Biochemist: The target is a RelE/ParE family toxin from a Pasteurellaceae type II toxin-antitoxin system: MRIFKTKAFNKFAQKNHILDSELLEAVVRAEQGLIDTDLGGAIIKQRIAREGQGRSGGFRSFIFYRINENSYFVAGISKNARNNISAQELAALKKLAKAYAALTPQQIELQIQNRLFIEVLPEGKHE

The starting binder is a nanobody, numbered sequentially rather than by an antibody scheme: EVQLVESGGGVVQPGGSLRLSCVASRIGSLVDYKAWYRQTPGNQRDWLATIIEHIPPEYADSVKGRFTVSRDNAKNTVYLQMNSLRPEDTALYYCRDDVKKYWGQGTLVTVSS

Backbone model:
């Protein structure tokens, strides 16, 4: 399974000093059946465990989980800013997940080349 | 509050081109989901195109090949490039935020000789 950040999520992660290893840990928990919230439509919400602060570090990620063997970190929220997304925002995420399910491998590769998808790798370099 | 402002409408001859802009004020939702519509008097608003984030846009058959949607995230702006305009394209053009279901006030496009 390949794991990506969207450009928007990458900006959120950089601003909040969230490491790729912490994102990988959130997906590993989901692979073990430890999903914090299943929102339906291939969307999960996972807490991000922070180095030095544990899982109560105050960030949550919205993940398109296992869409055509790929997972995508698409949005994040800080617990201090908001507790949850609106029903309208969830409906929009579900529409976006369907659009992601329709992407071909060539279209995915184009998004990577254009820095719109950033692959999360176990030994990836952080920028 | 979030507002949408369309601009770029005007009068053009058949075969001409216009670029419409839709600027969103400050705060968006977690998903950027915009659409273009148009309306002639006495009719419902017709869907033209949809753009969700960076995913390739979708178009109505009536405008496919002539209209192109793009975005500039730095300016929080969505564009509608309209080429090969026809008198039938005369309408009030609207931008909509499909997450929050807000409409702009529209920009008038007139295609006439």
């Amino acid at each position: 399974m390949r794991i990506f950040k969207t450009k928007a999520f990458n900006k959120f992660a950089q601003k909040n000093h969230i490491l790729d290893s912490e994102l990988l840990e959130a997906v590993v928990r989901a692979e073990q059946g430890l999903i914090d919230t299943d929102l339906g439509g291939a969307i999960i919400k996972q807490r991000i465990a922070r180095e030095g602060q544990g899982r109560s570090g105050g960030f949550r990620s919205f993940i398109f989980y296992r869409i055509n063997e790929n997972s995508y970190f698409v949005a994040g929220i800080s617990k201090n800013a908001r507790n949850n997304i609106s029903a309208q925002e969830l409906a929009a995420l579900k529409k976006l997940a369907k659009a992601y399910a329709a992407l071909t491998p060539q279209q995915i590769e184009l998004q990577i080349q254009n820095r719109l998808f950033i692959e999360v790798l176990p030994e990836g370099k952080h920028e | 509050e979030v507002q949408l402002v369309e601009s770029g409408g005007g009068v053009v001859q058949p075969g001409g081109s216009l670029r419409l802009s839709c600027v969103a004020s400050r705060i968006g939702s977690l998903v950027d989901y915009k659409a273009w519509y148009r309306q002639t008097p006495g009719n419902q608003r017709d869907w033209l195109a949809t753009i969700i984030e960076h995913i390739p846009p979708e178009y109505a058959d009536s405008v496919k090949g002539r209209f192109t949607v793009s975005r500039d995230n730095a300016k929080n702006t969505v564009y509608l490039q309209m080429n090969s305009l026809r008198p039938e394209d005369t309408a009030l053009y609207y931008c909509r935020d499909d997450v929050k279901k807000y409409w702009g006030q529209g920009t008038l496009v007139t295609v006439s000789s």

Where does it sit?

Structural biologist: Mostly along a target helix bearing Glu89, Ala92, Leu93, Lys95, Leu96 and Tyr100. The binder contributes Leu30, Val31 and Tyr33 from CDR1, residues 52 to 55 from CDR2, and Val99 from CDR3. All structures and outcomes here are computed, not measured.

Biochemist: What does His54→Gln/Ile55→Val do to the binder?

Structural biologist: Predicted binding is essentially unchanged, so the start remains the working design. Gln54 keeps only target Leu116, giving up histidine's hydrogen bond to Tyr100, which suggests that bond is dispensable. Val55 meets the same residues as isoleucine.

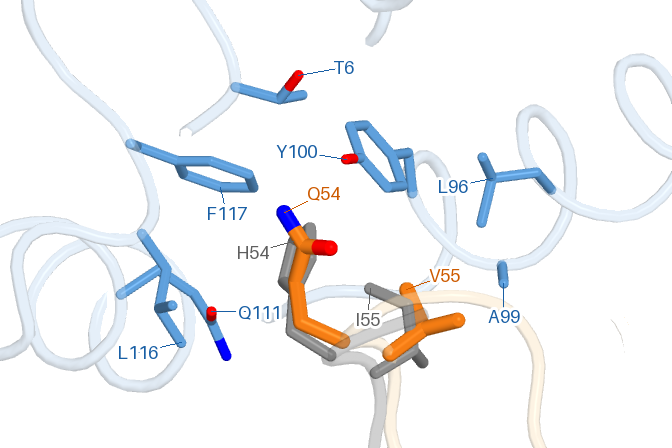
His54→Gln/Ile55→Val, with old side chains gray, new ones orange, and target residues including Leu96, Tyr100 and Leu116 blue. Here and below, any dashes link polar atoms that lie close in one sampled model; only those that persist from model to model count as bonds in the text.

Biochemist: And Tyr33→Leu?

Structural biologist: That is expected to enhance affinity, and it is kept. Tyrosine lies against target Ala92 and Lys95, while leucine only grazes them. The contacts don't explain the gain, though the ring may be too bulky there.

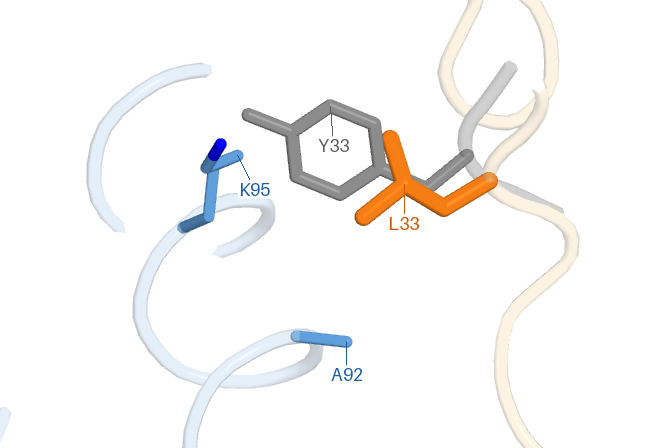
Tyr33→Leu beside target Ala92 and Lys95.

Biochemist: What about Ser29→Phe/Val31→Asp?

Structural biologist: Predicted binding is greatly reduced, and the pair is dropped. Ser29 skims target Glu89 and Val31 rests on Ala92 and Leu93, but the mutant cannot be placed reliably. Burying a charge on that nonpolar patch may be responsible, as may phenylalanine's bulk.

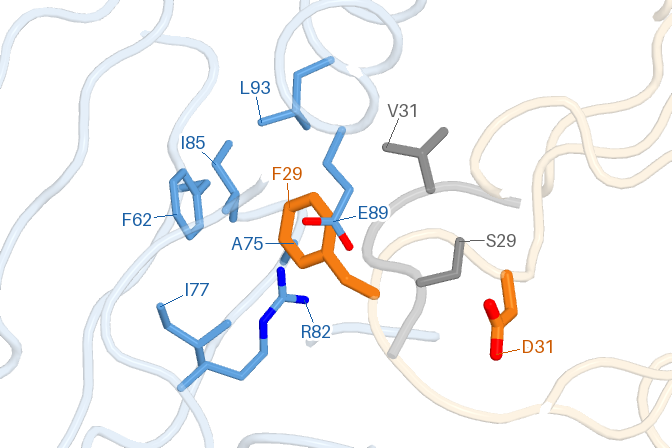
Ser29→Phe/Val31→Asp near target Ile85, Glu89 and Leu93.

Biochemist: The next step is Val31→Ile/His54→Asp.

Structural biologist: It is predicted to stabilize the complex, so both mutations join the working design. Ile31 brings a larger hydrophobic group to target Ala92 and Leu93. His54 by now touches only target Leu116; Asp54 retains that contact and adds a backbone hydrogen bond to Gln111. Either mutation could supply the gain.

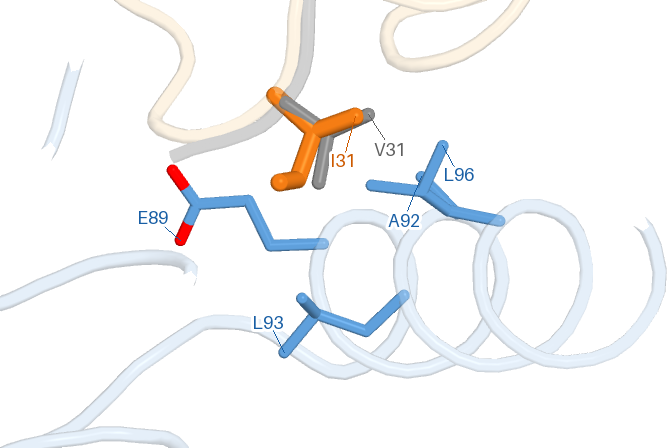
Val31→Ile with target Ala92, Leu93 and Leu96.

Biochemist: How does Leu30→Ile/Val99→Ile fare?

Structural biologist: It is expected to hurt, and is set aside. Ile30 trades target Ile77 for Ile85 and Leu93 while keeping its backbone hydrogen bond to Glu89. Ile99 adds target Ala92 to Gln88 and Glu89. Nothing in those contacts clearly accounts for the loss.

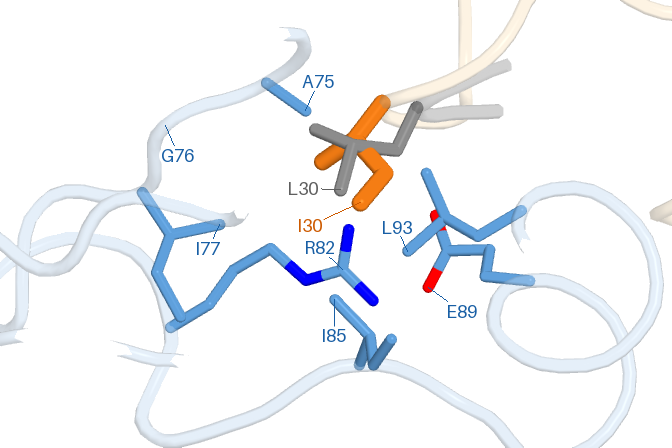
Leu30→Ile among target Ala75, Ile77, Ile85 and Leu93.

Biochemist: And Ile55→Leu?

Structural biologist: The swap is predicted to be roughly neutral, so Ile55 stays. Isoleucine here touches target Tyr100 and Leu103, and leucine also reaches Leu96 and Ala99. This hydrophobic surface seems tolerant of side-chain shape.

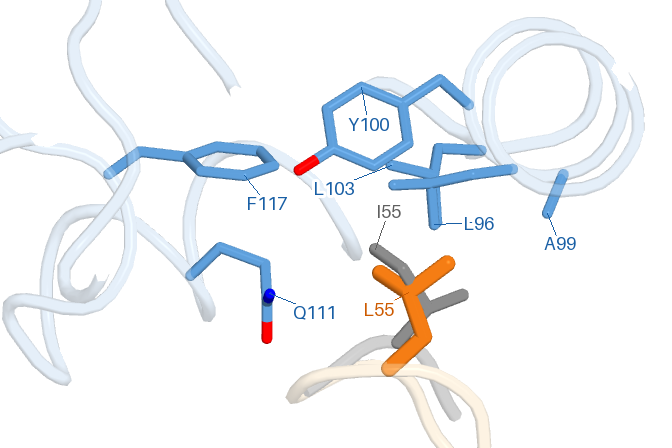
Ile55→Leu near target Leu96, Ala99, Tyr100 and Leu103.

Biochemist: What happens with Ile31→Arg?

Structural biologist: It is predicted to destabilize the complex severely, and is rejected. Isoleucine covers target Ala92 and Leu93, whereas arginine leaves no convincing bound arrangement. A long, charged side chain probably cannot settle on that nonpolar patch, which also fits the earlier aspartate result.

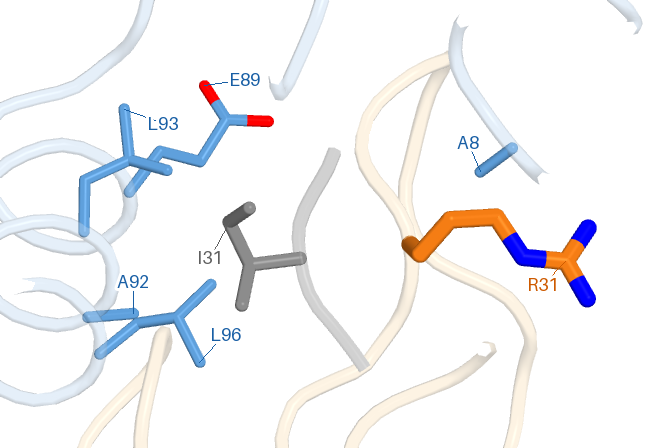
Ile31→Arg beside target Ala92, Leu93 and Leu96.

Biochemist: Then Ile31→Val/Leu33→Trp?

Structural biologist: That step is expected to reduce affinity sharply, so neither mutation stays. The partners persist: target Ala92 and Leu93 for position 31, and Ala92 and Lys95 for position 33. I suspect the large ring, given leucine's advantage over tyrosine, but shortening Ile31 may contribute.

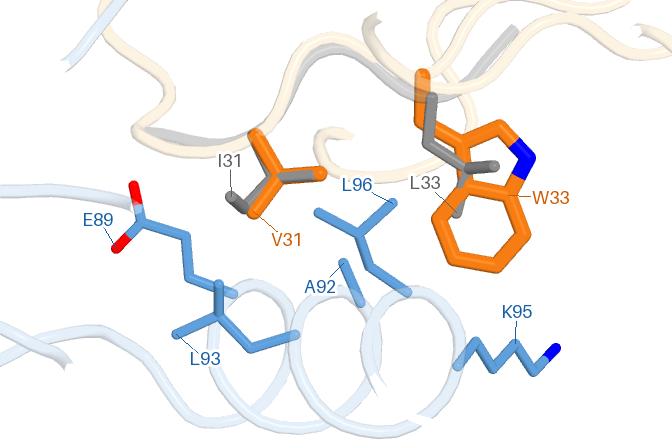
Ile31→Val/Leu33→Trp with target Ala92, Leu93 and Lys95.

Biochemist: What about Leu33→Ile/Ile55→Val?

Structural biologist: Predicted binding is about unchanged, and the working design stands. Ile33 meets target Ala92 and Lys95 as leucine does. Val55 keeps target Tyr100 and exchanges Leu103 for Ala99, while binder Val99 shifts from target Glu89 to Ala92. Both mutated positions appear to accept similar aliphatic residues.

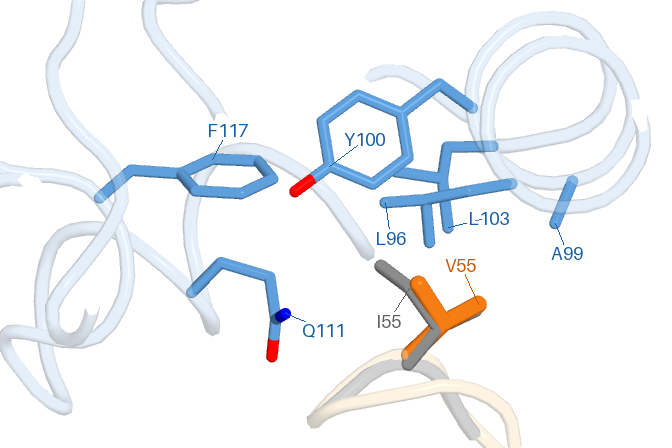
Ile55→Val near target Ala99, Tyr100 and Leu103.

Biochemist: And Glu53→Arg/Lys100→Arg?

Structural biologist: The pair is predicted to be strongly deleterious, and is discarded. Arg53 retains target Leu96 and gains hydrogen bonds to Thr6 and the Val74 backbone. Arg100 loses lysine's faint contact with target Gln88. Perhaps the new bonds cannot repay stripping water from Arg53, but the contacts alone don't explain it.

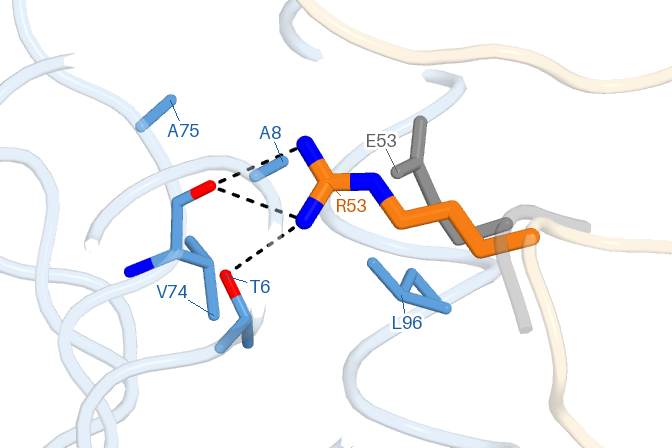
Glu53→Arg with target Thr6, Val74 and Leu96.

Biochemist: Next comes Leu33→Gln/Asp54→Leu.

Structural biologist: It is expected to hurt badly, so Leu33 and Asp54 remain. Leu33 lies against target Ala92 and Lys95, and Asp54 engages target Gln111 and Leu116; the mutant has no dependable placement. One position loses hydrophobic character and the other its charge, and either could matter.

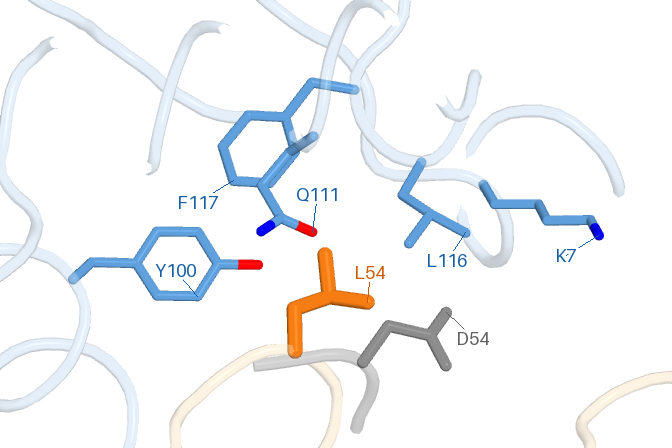
Asp54→Leu near target Lys7, Gln111 and Leu116.

Biochemist: What does Ile52→Tyr/Val99→Ile give?

Structural biologist: Predicted binding is improved, making this the working design. Tyr52 keeps target Leu96 and trades Lys95 for Ala99, while binder Ile99 adds target Ala92. CDR2 seems to resettle: Asp54 leaves target Leu116 for Thr6 and a hydrogen bond to the Ala8 backbone, Ile55 gains target Phe117, and Glu53 leaves target Leu96. Binder Leu30 also loses target Ile77. This step alone cannot divide the credit.

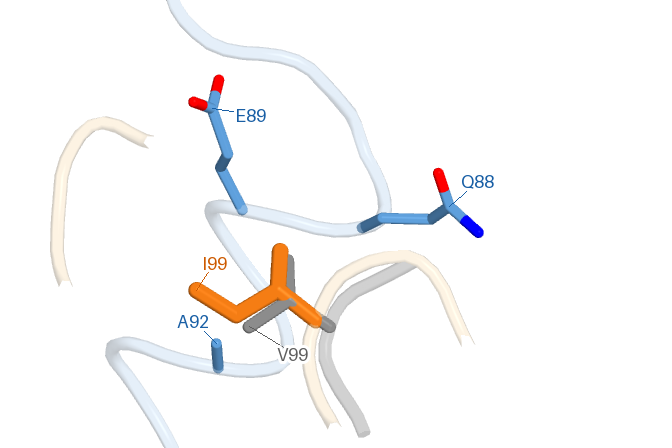
Val99→Ile beside target Gln88, Glu89 and Ala92.

Biochemist: And Leu30→Gly/Tyr52→Trp?

Structural biologist: Predicted binding is drastically reduced, and both are dropped. No trustworthy complex emerges. Glycine removes the side chain nestled among target Phe62, Ala75 and Ile85, and tryptophan may crowd tyrosine's place at Leu96 and Ala99. Either could be enough.

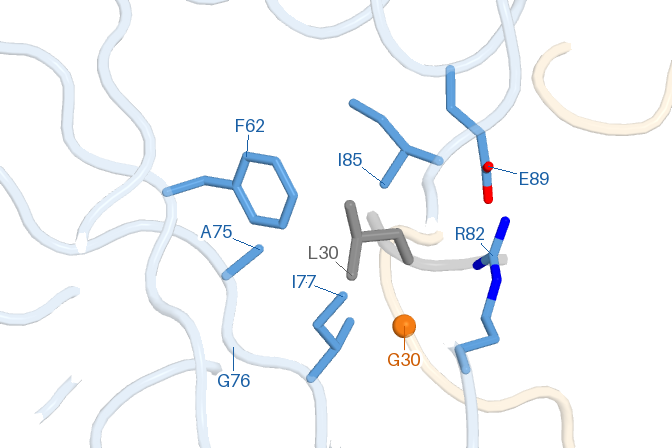
Leu30→Gly among target Phe62, Ala75, Ile85 and Glu89.

Biochemist: How about Leu30→Ile/Ile99→Val?

Structural biologist: This is predicted to be beneficial, and both carry forward. Ile30 keeps leucine's contacts and adds target Leu93, while Val99 releases target Gln88 and Ile55 loses target Leu96. The branched Ile30 may fill its pocket more snugly. Since it appears in an unfavorable step alongside Ile99 and Ile52, its value may depend on context.

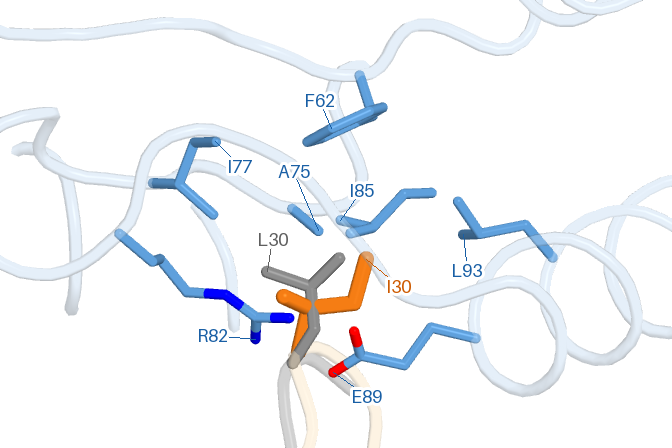
Leu30→Ile with target Phe62, Ala75, Ile85 and Leu93.

Biochemist: What of Lys101→His?

Structural biologist: It is predicted to be about neutral, and isn't adopted. Neither side chain at this CDR3 position makes lasting contact with the target, which probably explains the indifference.

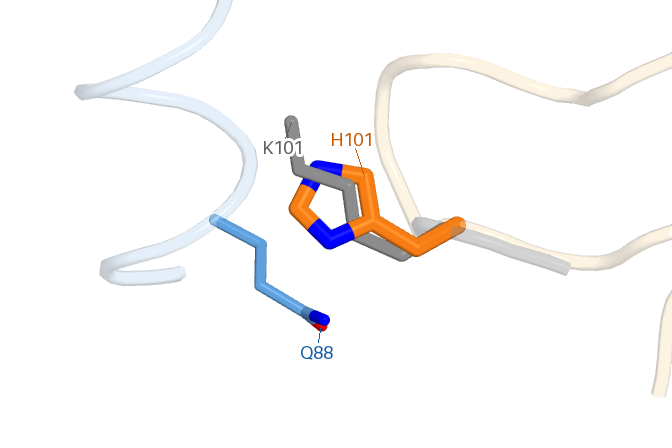
Lys101→His with target Gln88.

Biochemist: And Ile31→Leu/Asp54→Gly?

Structural biologist: That is expected to reduce affinity, so the working design holds. Leu31 loses target Leu96. Gly54 preserves the backbone bond to target Gln111 but loses contact with Lys7 and the hydrogen bonds to Thr6 and Ala8. Binder Pro56 also leaves Gln111. New contacts from binder Leu33 and Ile55 to the helix apparently don't compensate, though neither mutation can be blamed alone.

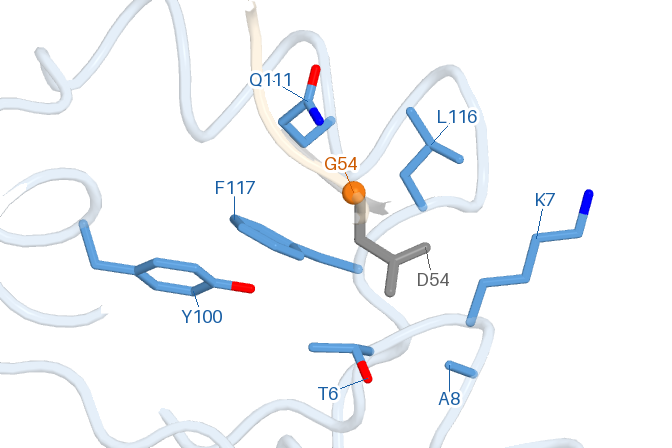
Asp54→Gly near target Thr6, Lys7, Ala8 and Gln111.

Biochemist: What does Tyr52→Leu do?

Structural biologist: It is predicted to destabilize the complex greatly, so tyrosine stays. Leu52 touches target Lys95 and Leu96, as isoleucine does, and misses Ala99. Asp54 slips from target Thr6 and Ala8 back to Leu116, and Ile31 loses target Leu96. This single mutation suggests that the tyrosine ring helps position CDR2 for its polar contacts.

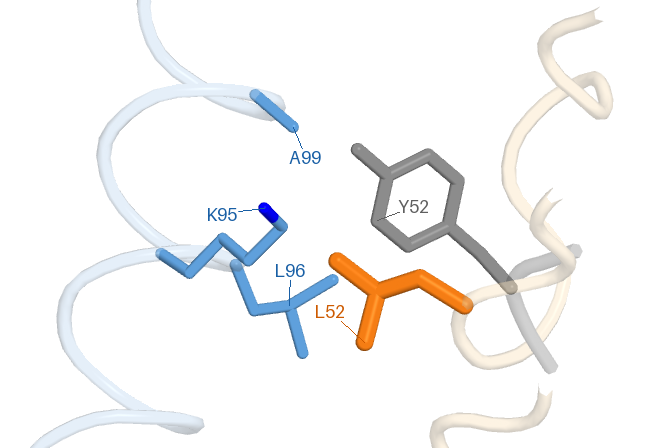
Tyr52→Leu beside target Lys95, Leu96 and Ala99.

Biochemist: Which design comes out best overall?

Structural biologist: The one carrying Leu30→Ile/Val31→Ile/Tyr33→Leu/Ile52→Tyr/His54→Asp. Its predicted binding is greatly improved over the start, and its interface is modelled with confidence: EVQLVESGGGVVQPGGSLRLSCVASRIGSIIDLKAWYRQTPGNQRDWLATIYEDIPPEYADSVKGRFTVSRDNAKNTVYLQMNSLRPEDTALYYCRDDVKKYWGQGTLVTVSS

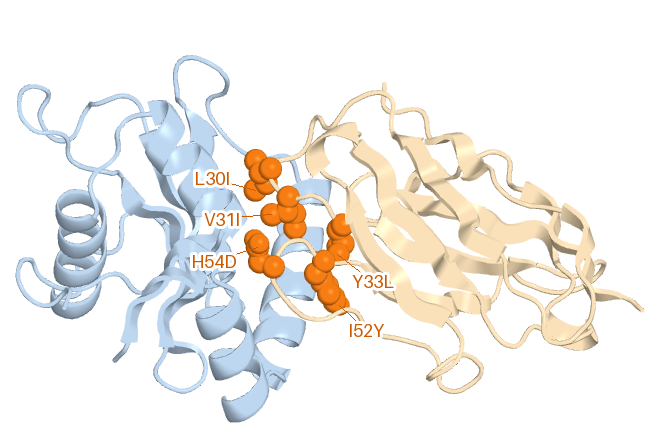
The whole final complex, with the target pale blue, the binder pale orange, and side chains that differ from the start as orange spheres.

Biochemist: So what does this target want from a binder?

Structural biologist: The predictions favor hydrophobic coverage of its helix, with polar contacts alongside. In CDR1, that means isoleucine or leucine at 30, tucked against target Phe62, Ala75 and Ile85, with its backbone bonded to Glu89. Isoleucine suits 31, over target Ala92, Leu93 and Leu96, and a medium aliphatic residue suits the more peripheral 33.

In CDR2, they favor tyrosine at 52 against target Leu96 and Ala99, and aspartate at 54, hydrogen bonding to target Thr6, Ala8 and Gln111. Position 55 accepts isoleucine, leucine or valine near target Tyr100. In CDR3, Val99 meets target Glu89 and Ala92, and Asp98 forms a salt bridge with target Lys95, though no mutation tests its worth.

The predictions argue against charge at 31, large rings at 33 and leucine at 52. Glycine at 30 or 54, glutamine at 33, arginine at 53 and leucine at 54 are also suspect, although each appears only with another mutation.